The target is the ethyl tert-butyl ether degradation protein EthD from Acetobacteraceae.

Target sequence: MLTRTAIYEGTIQDGREDEFFRRVRDELMPIWRDFPGLLSMRVQRRVSADTSARPIPMILEMDFANQAAIDALSSSPVRERAHAATLEVMKLFDGDFYHLVSEAL

Starting minibinder sequence: GLEFDESKLRTPRDFQRFVFNFIKKYADNPSEESARFLRRVIDAAKKKHKNADFQAYLDDMYSYFYERKKR

Predicted structure:
């Protein structure tokens, strides 16, 4: 089992944090739940961070059976729809996102 | 005019950040110029970095921008 983690590094526009997370919950999470091969998902809002930490207000974790399941997302139409919806919500966000893939020890 | 400095865009993350923020800035009022510029940046990025996930990300970004330009 592999976990694909999206790190959302940046700053939510001042005064828009509740709106941002409402849009994540209402507009992004339903699309993400439809990803082919997805075994489970965790969307996490930062509660606190060390003073020296990078500004990461949100982390998305998605579990897949293997690398082939993750690679299959590259050709999936749902991925394109997810990126389009993400761009709309990310208008409230000064930053970007990036991924890493990990396995449990 | 729209310009990018290839010496400042080196890694896949540099390109992803640039392209993502460009689209956030210009996609509400796209133009032929901004679409051609974005295409040029993406072509340069895809030439430098062959990772399939990176390539697909850039294709999605261009598709998003192009669909809004058509409107």
């Amino acid at each position: 089992m592999l976990t694909r983690t999206a790190i959302y590094e940046g700053t939510i526009q001042d005064g828009r944090e509740d709106e941002f997370f409402r849009r994540v919950r209402d507009e992004l999470m339903p699309i993400w739940r439809d990803f082919p091969g997805l075994l489970s998902m965790r969307v996490q809002r930062r509660v606190s961070a060390d003073t020296s930490a990078r500004p990461i207000p949100m982390i998305l974790e998605m579990d897949f059976a293997n690398q082939a399941a993750i690679d299959a997302l590259s050709s999936s139409p749902v991925r394109e729809r997810a990126h389009a919806a993400t761009l709309e919500v990310m208008k409230l966000f000064d930053g970007d996102f990036y991924h890493l893939v990990s396995e449990a020890l | 005019g729209l310009e990018f400095d290839e010496s400042k865009l080196r890694t896949p993350r540099d390109f992803q950040r640039f392209v993502f923020n460009f689209i956030k800035k210009y996609a509400d009022n796209p133009s032929e110029e901004s679409a051609r510029f974005l295409r040029r940046v993406i072509d340069a990025a895809k030439k430098k970095h062959k990772n399939a996930d990176f390539q697909a990300y850039l294709d999605d970004m261009y598709s998003y921008f192009y669909e809004r330009k058509k409107r």

Every structure and binding outcome described here is a computed prediction, not a measurement.

The first round tests D60E in the binder's third helix, where D60 forms a salt bridge with target R79, hydrogen bonds to H83 and lies against E80. The variant is predicted to bind worse than the starting design. It cannot be placed reliably on the target, so its contacts are unknown. Glutamate keeps the charge but adds a methylene, which may push the carboxylate out of register with its partners.

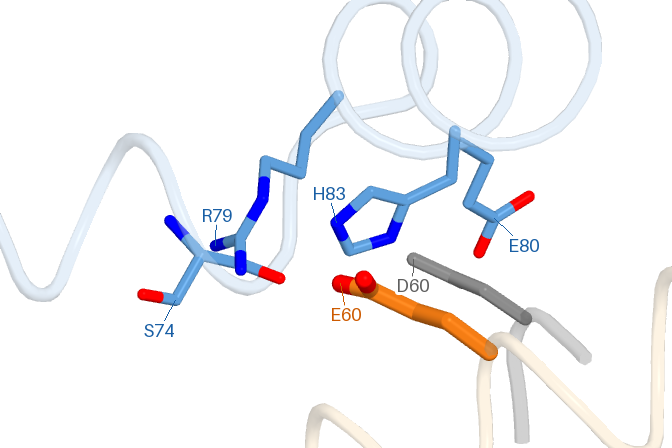
D60E beside target S74, R79, E80 and H83, with the old side chain in gray, the new one in orange and target residues in blue. Throughout, dashed lines are the polar contacts of just the one model drawn; the discussion ignores those that don't recur across predictions.

Round 2 makes F20H in the first helix. Binder F20 rests on a largely hydrophobic patch formed by target L87, M90, G95, D96 and F97. This variant ranks worse than the starting design, and its binding mode is uncertain. Histidine keeps a flat ring but is smaller and more polar, probably a poor match for this surface.

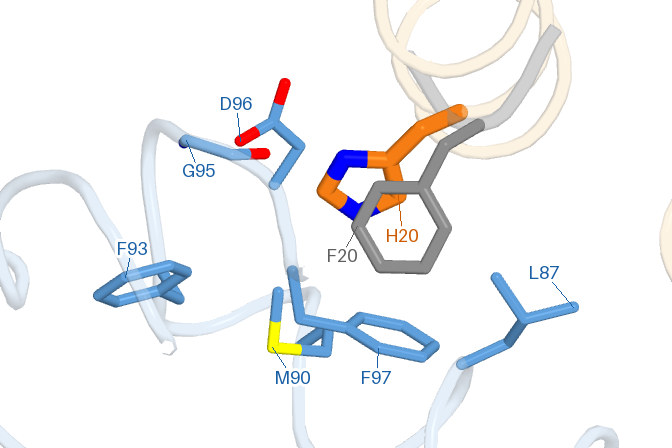
F20H with target L87, M90, F93, G95, D96 and F97.

Round 3 combines R13Y/R17Q/Y64F. Both binder arginines form salt bridges with target D96, and R13 also reaches E9 and Y98. Binder Y64 covers target A84, L87 and E88 and hydrogen bonds to E88. The combination scores below the starting design, with no dependable model of the complex. Losing two positive charges and a hydroxyl could account for this, but their effects cannot be separated.

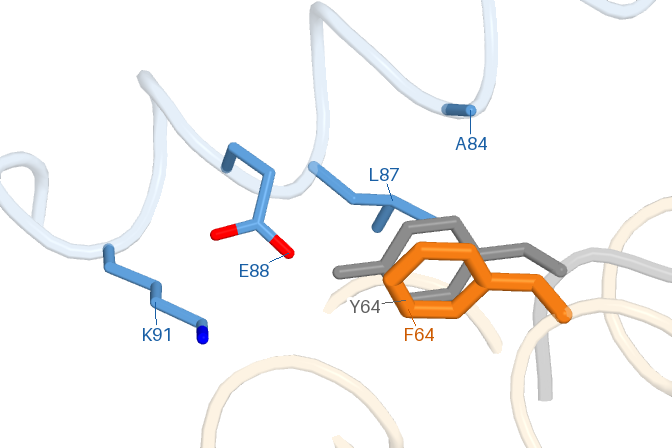
Y64F with target A84, L87, E88 and K91.

In round 4, R17Y/I23E/R68N replaces the binder residues that pair with target D96, touch L87 and pair with E88, respectively. Predicted binding is far worse than for the starting design. No clear pose emerges. The mutations remove two salt-bridging groups and put a charge where a hydrophobic contact was, and any of these could contribute.

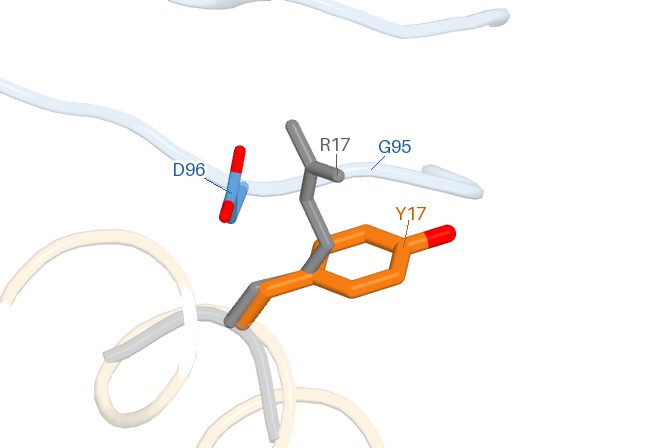
R17Y near target G95 and D96, with the variant laid onto the earlier design's pose.

Round 5 introduces I23M/Y57W. Binder I23 contacts target L87, while Y57, in the third helix, contacts target F97. The pair ranks worse than the starting design and has no well-defined position on the target. Both replacements remain hydrophobic but reach farther, so crowding at either site is possible.

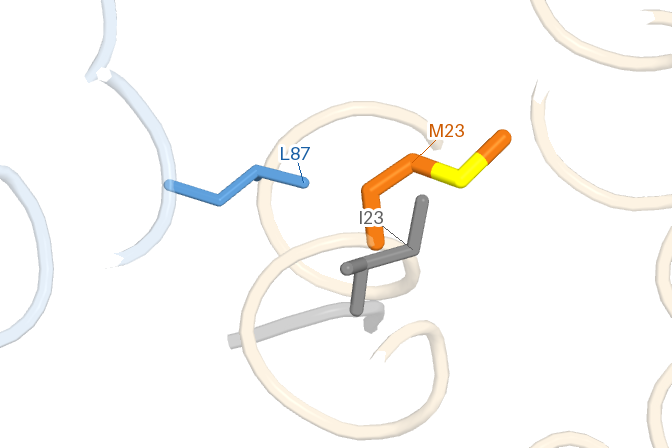
I23M next to target L87.

Round 6 tests R68K. Binder R68 forms a salt bridge with target E88 while sitting close to the like charge of K91. The variant ranks about level with the starting design, which is retained. K68 keeps both the attraction and the nearby like charge, suggesting that either basic side chain serves here.

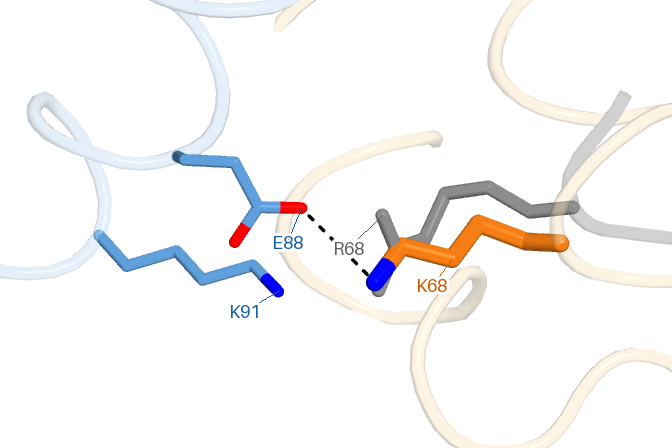
R68K with target E88 and K91.

R13Q/N21F/D53N follows in round 7. Binder R13 engages target E9, D96 and Y98, whereas N21 only grazes target G95 and D53 only grazes S74. The variant scores far below the starting design, and its placement is unresolved. The loss of the R13 salt bridges is a plausible cause, although the other mutations may also matter.

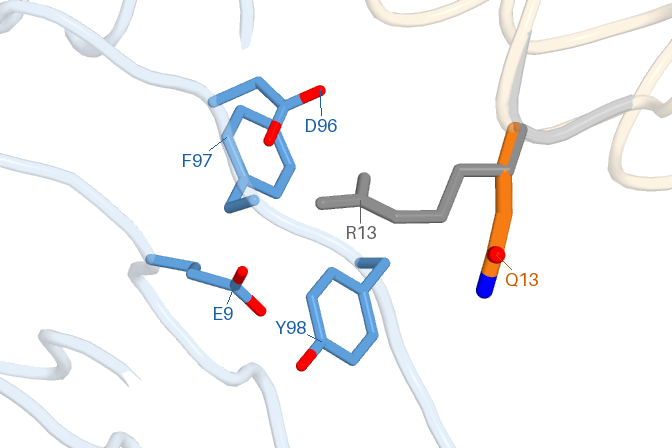
R13Q near target E9, D96, F97 and Y98, with the variant superposed on the earlier design's pose.

Round 8 makes D53E/K69Y, both in the third helix. Binder D53 has just its marginal contact with target S74, and K69 makes no consistent contact with the target. The pair is predicted to bind better than the starting design and becomes the best design so far. E53 forms a salt bridge with target R4, while Y69 remains out of regular contact. The longer acid probably reaches a partner that aspartate cannot, though a contribution from K69Y is not excluded.

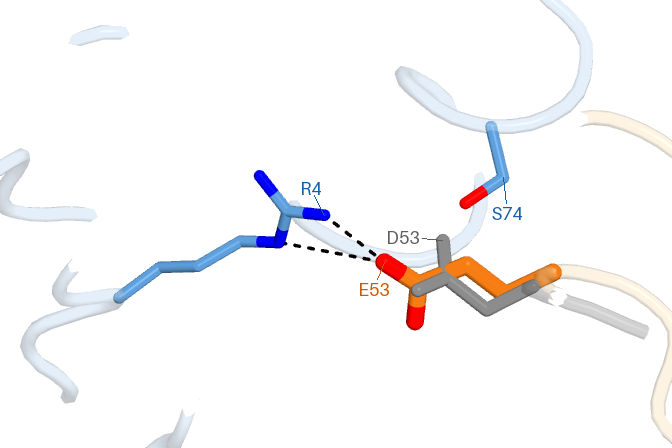
D53E with target R4 and S74.

Round 9 tests E3S in a loop near the binder's N terminus, where E3 has no persistent target partner. The variant scores about the same as the best design so far and is not kept. S3 has no such partner either, consistent with a position that matters little to the interface.

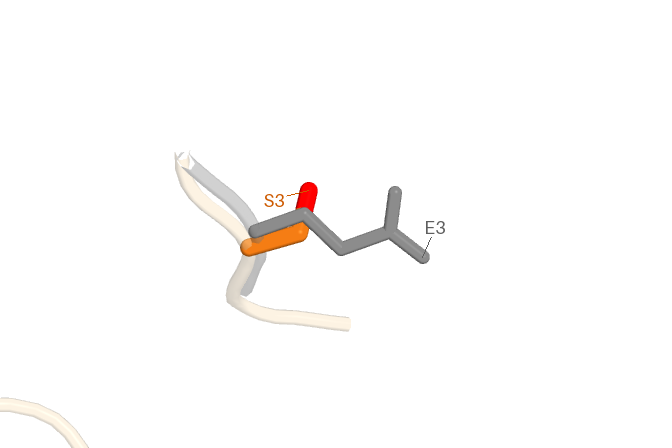
E3S, with no target residue close enough to be drawn.

Round 10 makes F20I, replacing the binder ring that lies against target L87, M90, D96 and F97. It ranks worse than the best design so far. Of these partners, I20 retains only D96. Binder I23 also loses target L87, and binder K24 loses its hydrogen bond to the G95 backbone, although binder R13 gains a salt bridge with target E9 and binder Y57 gains contact with F97. Together with F20H, this suggests that the patch needs a side chain that is both broad and nonpolar.

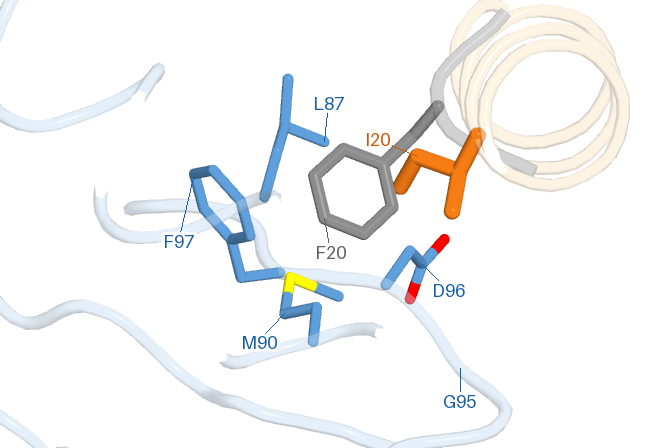
F20I with target L87, M90, G95, D96 and F97.

In round 11, I23V shortens the binder side chain that touches target L87. The variant is predicted to bind far better than the best design so far and takes its place. V23 still touches L87, and new hydrogen bonds appear from binder K24 to the target M90 backbone and from binder Y64 to target K91. Removing a methyl group may let the neighboring side chains settle more closely onto the target.

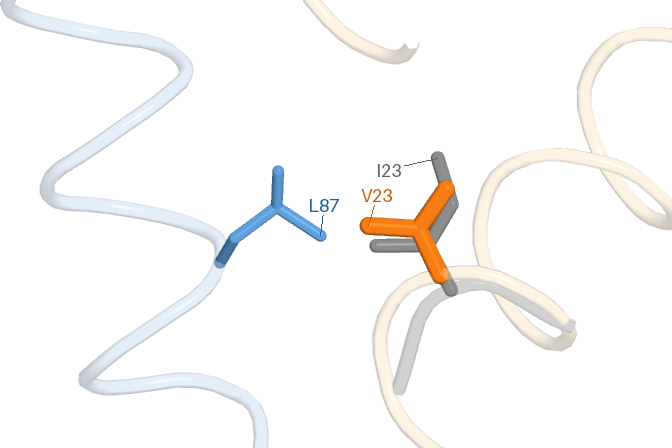
I23V next to target L87.

Round 12 combines K24Q/Y64F. Binder K24 rests against target M90 and hydrogen bonds to the backbone of M90, F93 and G95. Binder Y64 covers target A84, L87 and E88 and hydrogen bonds to E88 and K91. The variant scores far below the best design so far and yields no trustworthy pose. Glutamine lacks lysine's reach and charged amine, and phenylalanine lacks the hydroxyl, so either mutation could disrupt these hydrogen bonds.

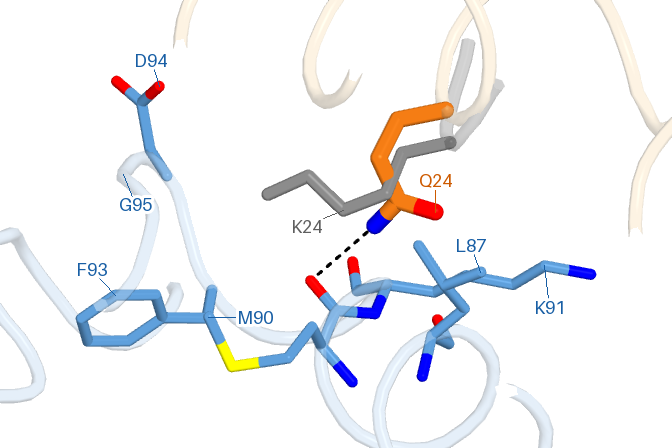
K24Q with target L87, M90, K91, F93, D94 and G95.

Round 13 tests A56L/S63Q in the third helix. Binder A56 sits against target R79, and S63 hydrogen bonds to target E80. The pair ranks far worse than the best design so far. L56 still meets R79, but Q63 only brushes E80. Binder D60 loses its contact with target E80 and its hydrogen bond to H83, and V23 loses target L87, while F20 gains target G95. One or both larger side chains may displace the helix from its close fit.

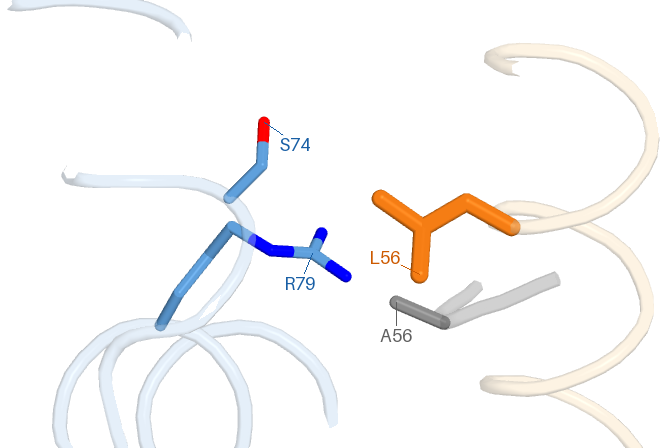
A56L with target S74 and R79.

Round 14 makes Y57A, removing a binder ring that now lies against target H83. This single mutation is predicted to bind far worse than the best design so far. The complex is too uncertain for contacts to be assigned. Alanine probably leaves a gap at the interface, and it may also weaken the binder's own packing.

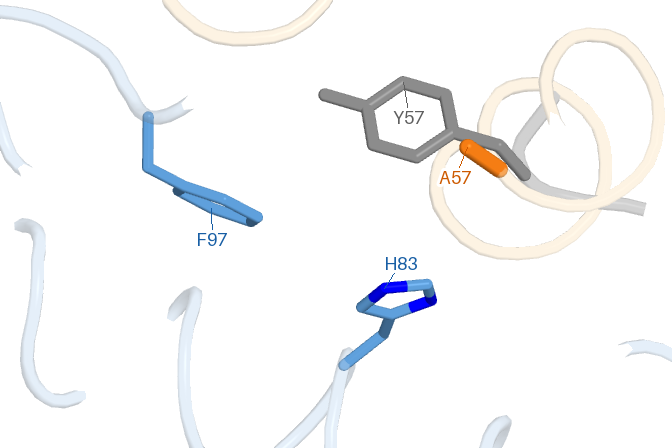
Y57A with target H83 and F97.

V23L/E53R, in round 15, changes the binder residues that touch target L87 and pair with target R4. The variant scores far below the best design so far, without a reliable binding mode. Arginine would set a positive charge against R4, and leucine adds bulk where trimming helped earlier. Their separate contributions are unknown.

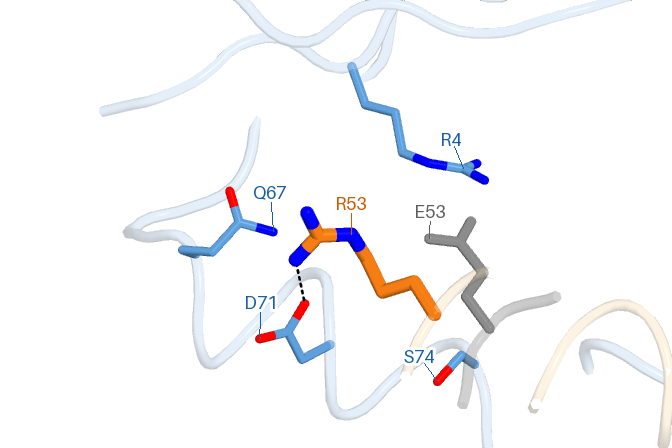
E53R with target R4, Q67, D71 and S74.

Round 16 introduces R13L/Y57F/D60G. Binder R13 pairs with target D96 and touches Y98, Y57 touches target H83, and D60 engages target R79, E80 and H83. The combination ranks far worse than the best design so far, and its position on the target is unclear. Two salt-bridging groups are removed, and glycine may loosen the helix. The result says little about Y57F itself.

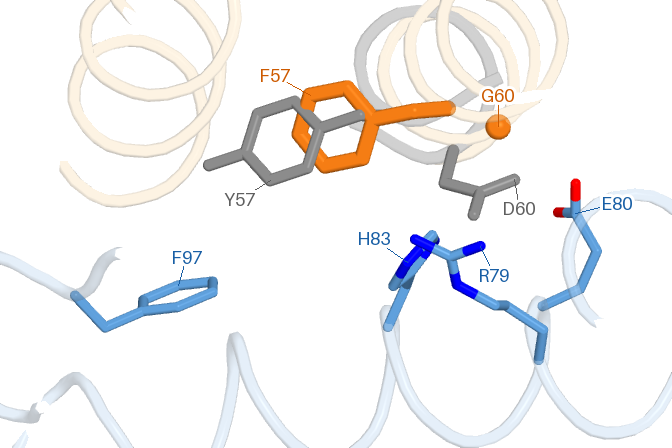
D60G and Y57F with target R79, E80, H83 and F97.

Round 17 tests R13A/Y64M/R68E. Binder R13 contacts target D96 and Y98, Y64 spans target A84, L87, E88 and K91, and R68 pairs with target E88. Predicted binding is far worse than for the best design so far. No credible pose is available, but the likely costs include the lost pairing with D96, the missing tyrosine ring and hydroxyl, and an acid facing E88.

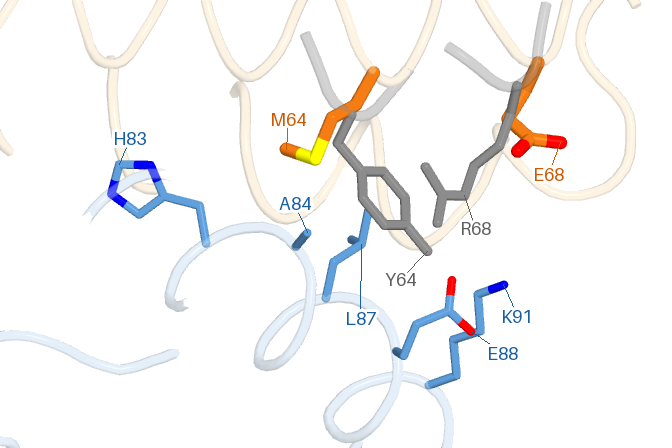
Y64M and R68E with target H83, A84, L87, E88 and K91.

In round 18, R13W/R17D/M61S replaces both binder arginines at target D96 and the methionine that lies on target H83 and L87. The variant scores far below the best design so far and cannot be positioned with confidence. D17 would be expected to repel D96, W13 cannot form a salt bridge, and S61 offers little hydrophobic surface. No single cause is isolated.

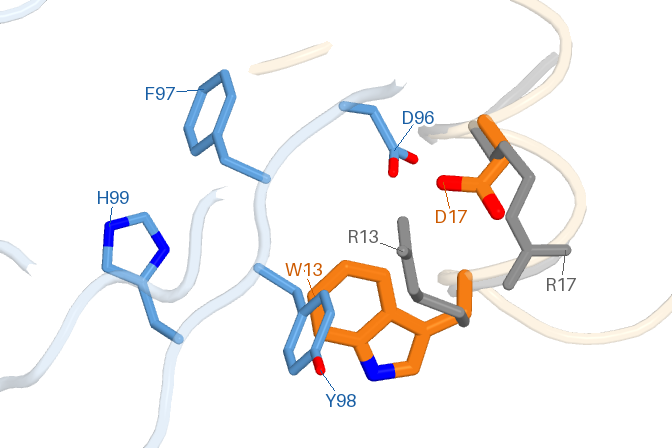
R13W and R17D near target D96, F97, Y98 and H99, with the variant laid onto the earlier design's pose.

Round 19 combines E3S/A45G/Y57F. Binder E3 and A45, the latter in the second helix, make no sustained target contact, while Y57 rests against target H83. The variant ranks better than the best design so far, and all three mutations are kept. F57 maintains the H83 contact, and S3 and G45 still lack steady partners, so the contacts do not explain the gain. E3S alone was neutral in an earlier background, but the other two mutations were never tested alone. Alongside Y57A, the result suggests that position 57 needs its ring more than its hydroxyl.

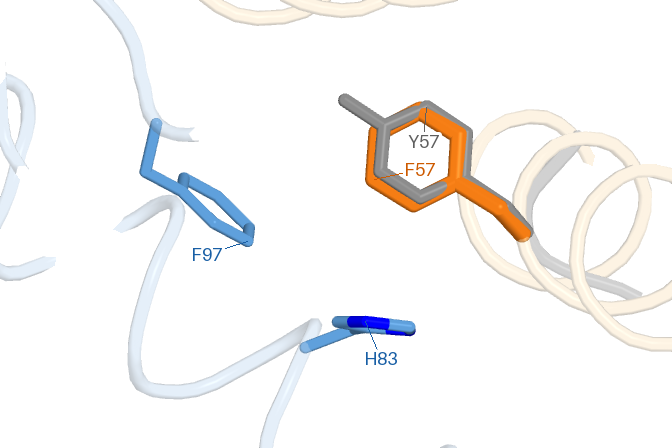
Y57F with target H83 and F97.

The round 19 design is the best overall. It carries E3S/I23V/A45G/D53E/Y57F/K69Y, has a confidently modelled interface and is predicted to bind far better than the starting design.

Final sequence: GLSFDESKLRTPRDFQRFVFNFVKKYADNPSEESARFLRRVIDAGKKKHKNAEFQAFLDDMYSYFYERYKR

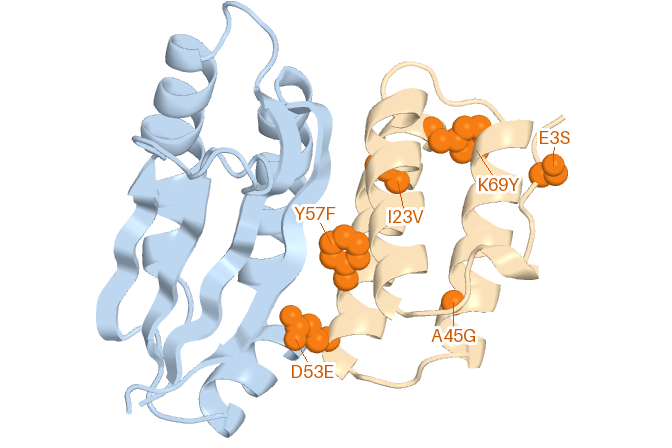
The whole final complex, with the target in pale blue, the binder in pale orange and side chains that differ from the start as orange spheres.

The predictions favor a binder with closely fitted hydrophobic side chains over target H83, L87, M90 and F97. Single mutations support phenylalanine at binder position 20, valine over isoleucine at 23, and a bulky residue over alanine at 57, where phenylalanine or tyrosine fits. Binder M61 and Y64 complete this surface, though they were changed only in combinations.

Around it, the predictions favor complementary charges and hydrogen bonds. Binder position 60 prefers aspartate to glutamate at target R79 and H83, whereas at 53 the longer glutamate reaches target R4. Position 68 accepts arginine or lysine opposite target E88. Evidence from combined mutations also supports keeping binder R13 and R17 at target D96, K24 at the backbone of target M90, F93 and G95, and the Y64 hydroxyl at target E88 and K91. Binder D28 pairs with target K91 but is untested. The changes to avoid are a smaller or more polar residue at 20, loss of the ring at 57, a longer acid at 60, joint enlargement of A56 and S63, and removal or reversal of the charges that pair with the target.